Interviewer: A loop tyrosine, flanked by aspartates, marks this site on a short-chain dehydrogenase from Clostridia.

The target reads: MSKFEFGIIENFENDKWYSKYEPEKYNCVSVNDDTIDKIMEGYHDELAKIKTYFQTKSQEGRGIDYAGVTLIPPESLEGFLAVIKKANERLKDKELEDLVKKINEAKACGKHIICYGL

The starting nanobody, numbered sequentially, reads: QVQLVESGGGLAKPGGSLRLSCVATGTLPRRNVMGWYRQAPGKDRELVAEITKFGFTRYADSVKGRFTISRDDAKNAVYLQMSDLKSEDTAVYYCNIRGAEVLGGEVVDVFYWGQGTRVTVSS

Structure prediction before any mutation:
Amino acid sequence: MSKFEFGIIENFENDKWYSKYEPEKYNCVSVNDDTIDKIMEGYHDELAKIKTYFQTKSQEGRGIDYAGVTLIPPESLEGFLAVIKKANERLKDKELEDLVKKINEAKACGKHIICYGL
Amino acid sequence: QVQLVESGGGLAKPGGSLRLSCVATGTLPRRNVMGWYRQAPGKDRELVAEITKFGFTRYADSVKGRFTISRDDAKNAVYLQMSDLKSEDTAVYYCNIRGAEVLGGEVVDVFYWGQGTRVTVSS
């Protein structure tokens, strides 16, 4: 079953390609595919305004890659958090509560979030 | 197991329009991104446009404002409306479906490709 996984990169490396699948290393939390689809459907315009990187810092993008690896830099976490919180006011989903905690943790420490969309 | 069939290519004059179509057969991955790539003679294949099932699009800078991608999930189809065509748009256009998998511990893009349809823009 498809899911998204969100974790924290403790020591971000500017030249690294984050292509290795290692969700335990980043202490990822999971959000199931149906919940992610609801967020993408309802908030894709807001997500598309969020600057991100796909696999590596040299591949600039916006929003979350629907199929692949996305890196969410510290400067984008406030916007990402706002979208997730707004979505969860309606959805009231435990997995989104855990994601909010992960985003707040990353934001407080100035860290990147890695997102696996598989 | 996924097969892609393109149509709609051909000859156009500068400023003209073409509409490319692609129909997929077989079982598509639930999480997929449909798109169009192109390859001009002597150049590498490049992304033209891609679209998710929720309508989230990405365009190459060179076609932004002139090309529009759309999809019809009921028909498993993806379309590229090309307007204000230029000679630099001449290429073979490939329909594609992109997914992601874990292979050997790596997250890799998985592409399914059509055979291509030629677009020629000339005076």

Where do they meet?

Designer: The binder's CDR1 and CDR2 surround that tyrosine, target Tyr66, while CDR3 reaches target Tyr21. All structures and effects here are computed, with no experimental confirmation. Each mutant is compared with the parent, the best design so far.

Interviewer: True or false: F56W/A100S/E106D would cost the binder some binding.

Designer: True, a loss is predicted. In CDR2, Trp56 newly reaches target Met40, His44 and Leu47. In CDR3, Ser100 adds backbone hydrogen bonds, and Asp106 trades a bond to target Ser19 for a salt bridge with Lys20. These contacts don't explain the loss.

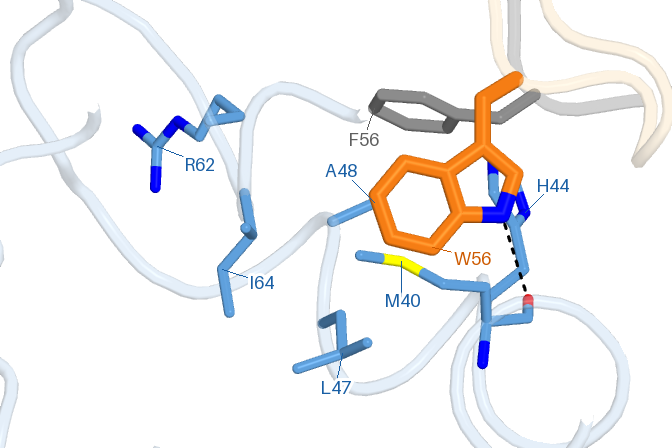
F56W near target Met40, His44 and Leu47, with the old side chain gray, the new orange and target residues blue. Dashes in these pictures mark polar contacts in a single prediction; the description keeps to bonds found in a majority of the models.

Interviewer: Does V33I/V107Y/D109Y leave binding intact?

Designer: No, predicted binding collapses, leaving no reliable pose. Binder Val33 touched target Tyr66, and Val107 nestled among target Tyr21, Val69, Tyr116 and Leu118. Tyrosine may be too big there.

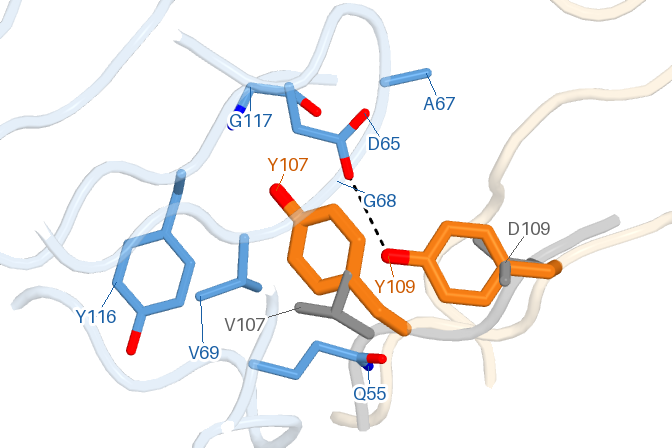
V107Y/D109Y near target Ala67, Val69 and Tyr116.

Interviewer: Gain, loss or no change from V33E/F56L/R98E?

Designer: A large predicted loss, with placement uncertain. Binder Arg98 paired with target Asp65, which glutamate would probably repel, though the other edits may contribute.

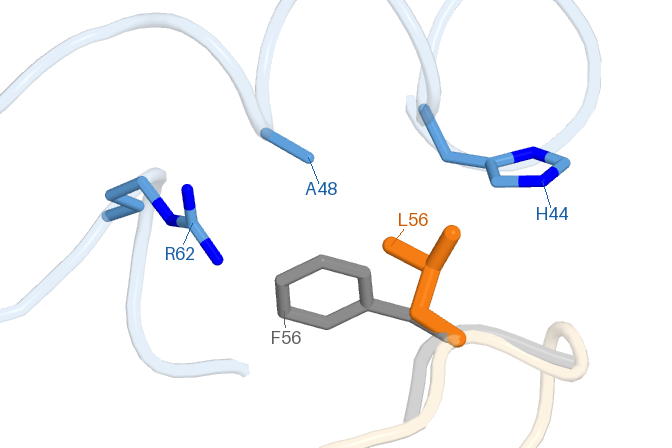
F56L laid onto the parent's pose, near target His44, Ala48 and Arg62.

Interviewer: How does R30I/R31D/F54M affect the bound state?

Designer: It is greatly destabilised in the model, with no dependable pose. The CDR1 arginines had engaged target Asp33, Asp34 and Asp37, so charge complementarity plausibly suffers. Binder Phe54's ring, formerly against target Met40 and Tyr66, also goes.

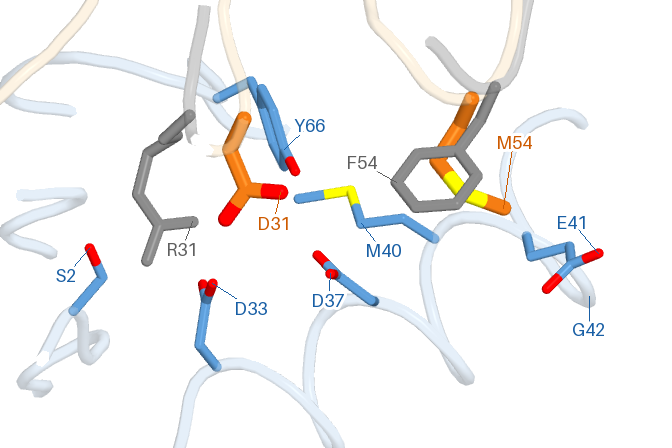
R31D/F54M overlaid on the parent's pose, near target Asp33, Asp37 and Met40.

Interviewer: True or false: R30K/T52D/R58L would weaken binding.

Designer: True, heavily so in the prediction. Binder Lys30 keeps only Asp33 of the target's acidic cluster, and binder Asp52 loses threonine's contact with target Tyr66.

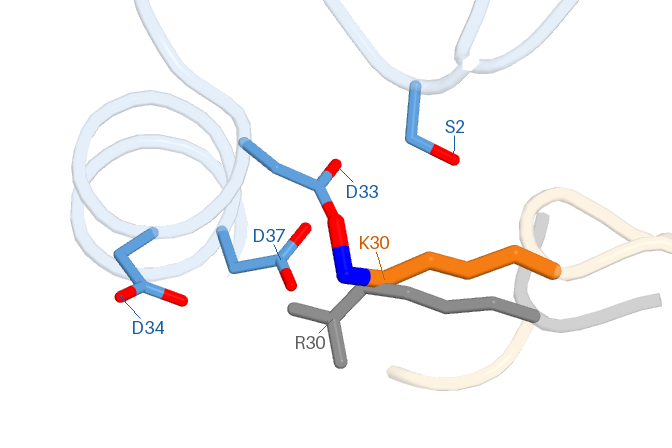
R30K near target Asp33, Asp34 and Asp37.

Interviewer: Does binding survive R98N/G99F/A100H?

Designer: Yes, and it is predicted to improve, making this the parent. Although Asn98 gives up the bridge to target Asp65, His100 bonds to target Gly68's backbone and binder Glu50 reaches target Tyr66. No single edit can be credited.

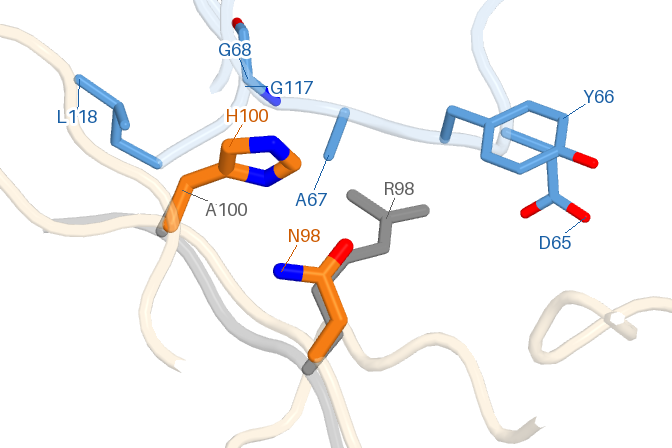
R98N/A100H near target Asp65, Ala67 and Gly68.

Interviewer: Gain, loss or no change from F99S/H100A?

Designer: A predicted gain, and both carry forward. Ser99 brushes target Ala67, where phenylalanine had no stable partner, and Ala100 again rests against it. Binder Lys53 gains a backbone bond to target Asp65, while Glu50's contacts vanish.

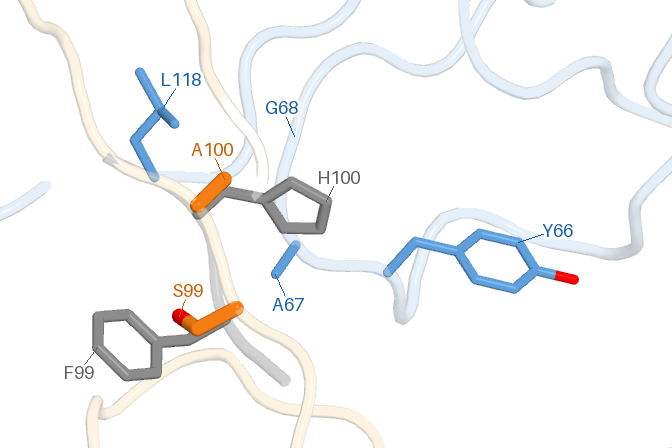
F99S/H100A near target Ala67 and Gly68.

Interviewer: What does N32G/S99A do to the bound state?

Designer: The model destabilises it. Both positions only grazed target Ala67, but binder Lys53 loses its new backbone bond, so the effect may be indirect, through loop shape.

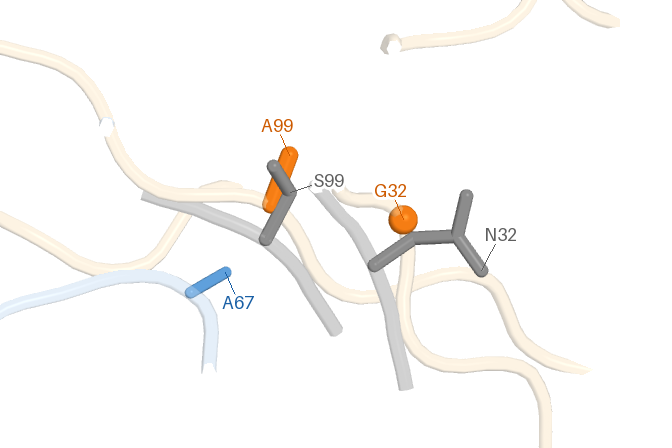
N32G/S99A near target Ala67.

Interviewer: True or false: T52D/E101A would cost binding.

Designer: True, a steep loss is expected. In this parent, Thr52 hydrogen-bonds to target Asp65 and touches Tyr66; aspartate does neither. Position 101 stays peripheral, while binder Arg31 loses target Asp37.

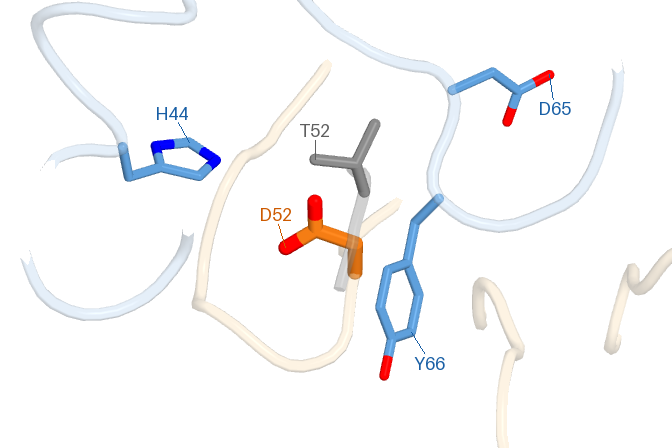
T52D near target Asp65 and Tyr66.

Interviewer: Does R30Y/K53M/G105T leave binding intact?

Designer: No, predicted binding plunges, and the pose is unresolved. Binder Arg30 and Lys53 both bridged to target Asp37, which neutral replacements cannot do. Threonine might also strain the CDR3 turn, where Gly105 bonded to target Tyr21's backbone.

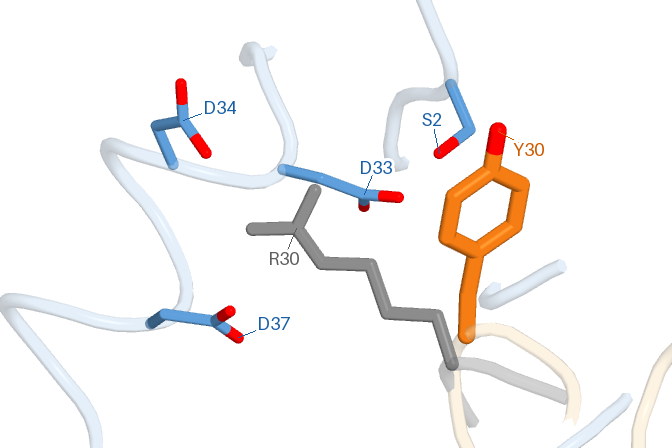
R30Y superimposed on the parent's pose, near target Asp33, Asp34 and Asp37.

Interviewer: Gain, loss or no change from R30K/T52D/L103E?

Designer: A large computed loss. Binder Lys30 bridges to target Asp33 instead of Asp34 and Asp37, and binder Asp52 again disengages. Position 103 has no lasting contact either way.

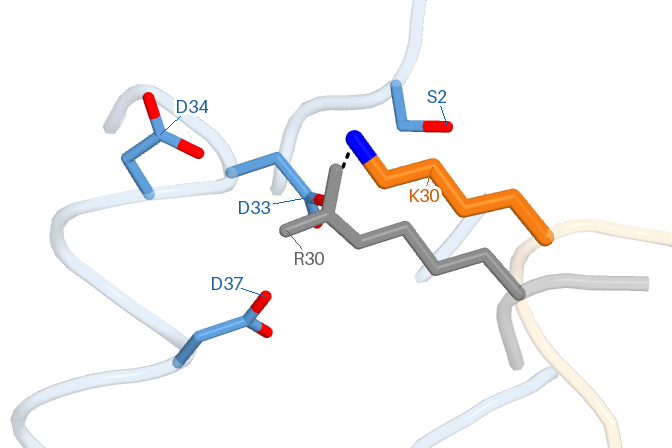
R30K beside target Asp33, Asp34 and Asp37.

Interviewer: How would you characterise the impact of R30Y/T52H/G105S?

Designer: The modelled complex is destabilised. Binder Tyr30 offers target Asp37 a hydrogen bond in place of a salt bridge, and His52 lets go of target Asp65 and Tyr66. Ser105 preserves the backbone pairing.

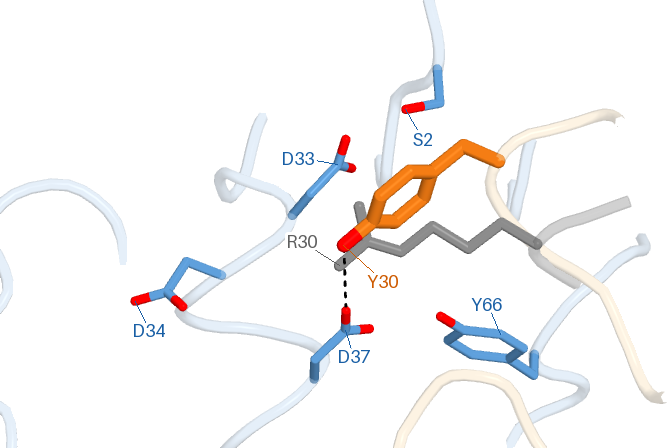
R30Y near target Ser2, Asp33 and Asp37.

Interviewer: True or false: K53H/N98F/V107W would reduce binding.

Designer: True, drastically in the prediction, with no trustworthy pose. Histidine probably replaces Lys53's charge poorly beside target Asp37, and tryptophan may overfill the hydrophobic hollow that held Val107.

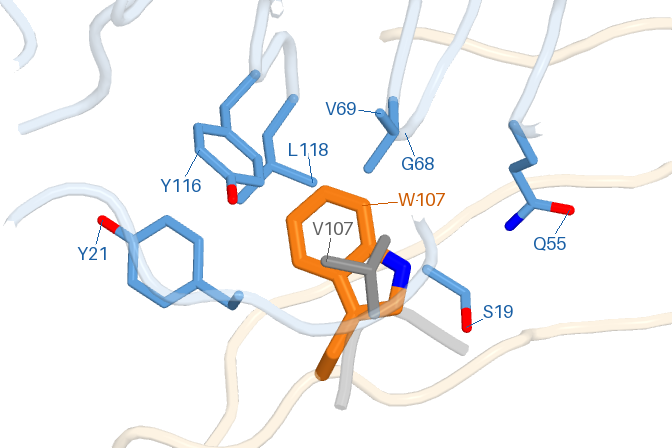
V107W among target Tyr21, Val69, Tyr116 and Leu118.

Interviewer: Does binding withstand R30N/R31Y/F54L?

Designer: No, it is predicted to fall sharply, and no convincing arrangement emerges. CDR1 loses the charges facing the target's aspartates, while leucine may cover target Met40 less well than binder Phe54 did.

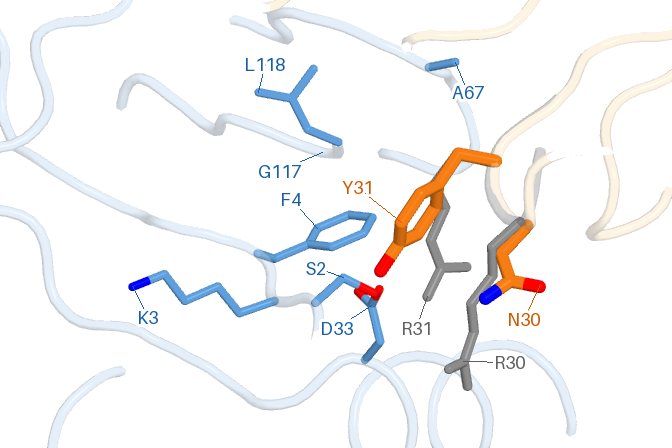
R30N/R31Y placed on the parent's pose, near target Phe4, Asp33 and Leu118.

Interviewer: Gain, loss or no change from R31N/N32Q/F54Y?

Designer: A major predicted loss. Binder Asn31 keeps only target Ala67, surrendering Phe4 and the salt bridges. Binder Tyr54 adds a hydrogen bond to target Asp37, apparently too little compensation.

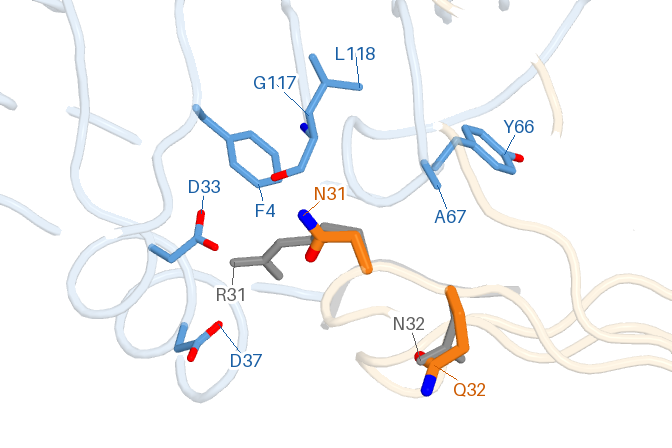
R31N/N32Q near target Phe4, Asp33 and Ala67.

Interviewer: What happens to the bound state with T52L/G55A/G105N?

Designer: It is strongly destabilised, by prediction. Binder Leu52 still touches target Tyr66 but cannot hydrogen-bond to Asp65. Asn105 keeps its backbone pairing, and Ala55 may hinder the CDR2 turn.

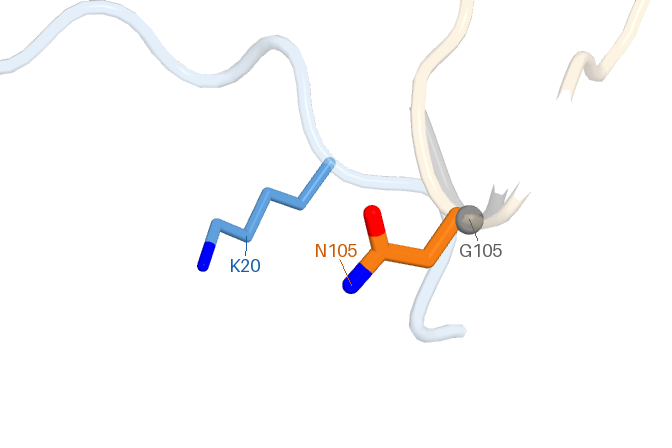
G105N near target Lys20.

Interviewer: True or false: R31K/T52D/N98R would cost binding.

Designer: False; predicted binding rises, giving a new parent. Binder Lys31 keeps target Asp33 and bonds to the backbones of target Lys3 and Leu118. Arg98 recovers target Asp65, and Asp52 now touches target Tyr66. Since earlier T52D mutants fared badly, its effect probably depends on its neighbours.

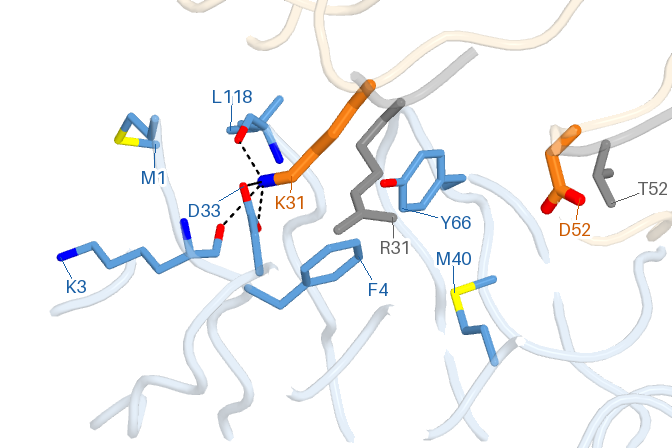
R31K/T52D near target Lys3, Asp33, Tyr66 and Leu118.

Interviewer: Does F56S/E106D leave binding intact?

Designer: Yes, essentially untouched in the model, so the parent stays. Ser56 abandons phenylalanine's contacts with target Met40, Leu47 and Ala48, while Asp106 swaps target Ser19 for a bridge to Lys20. These changes may be minor, or may cancel.

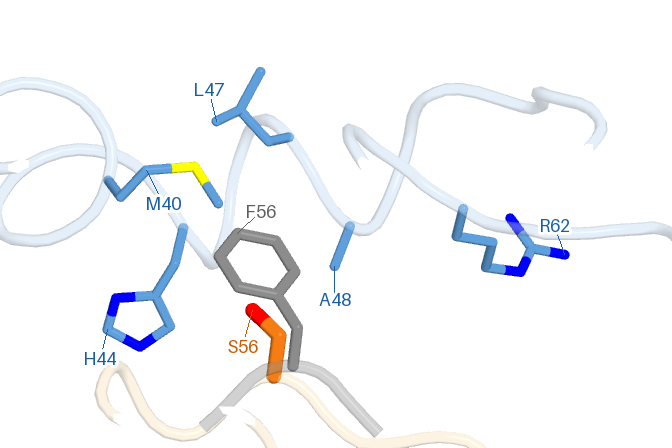
F56S near target Met40, His44, Leu47 and Ala48.

Interviewer: Which design is best overall?

Designer: That parent, carrying R31K/T52D/G99S relative to the start, with a confident pose and far better predicted binding.

Its sequence is: QVQLVESGGGLAKPGGSLRLSCVATGTLPRKNVMGWYRQAPGKDRELVAEIDKFGFTRYADSVKGRFTISRDDAKNAVYLQMSDLKSEDTAVYYCNIRSAEVLGGEVVDVFYWGQGTRVTVSS

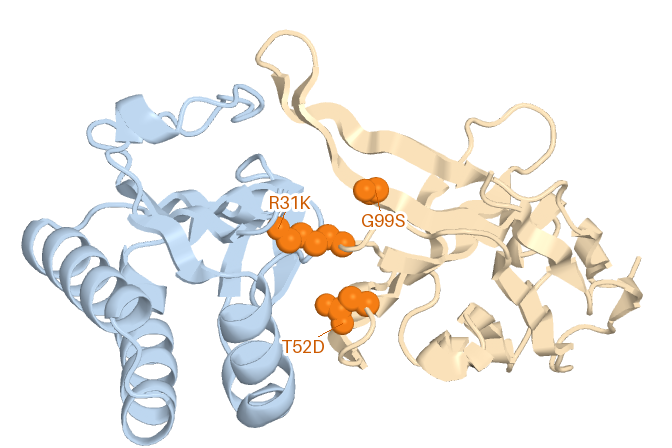
The final complex, target pale blue and binder pale orange, with side chains differing from the start as orange spheres.

Interviewer: What does this target want from a binder?

Designer: The predictions favor positive charge facing target Asp33, Asp34 and Asp37: Arg30, Lys53, and lysine or arginine at 31. They favor binder Phe54 against target Met40 and Tyr66, and compact Val107 in the hollow by target Tyr21, with CDR3 pairing backbone to backbone. Binder Arg98 suits target Asp65, though improved designs also lacked it, and position 56 appears tolerant.

They disfavor removing those charges at 30, 31 and 53, putting large aromatics at 107, or changing Thr52 without regard to its surroundings. Because the edits came in groups, each preference remains an inference.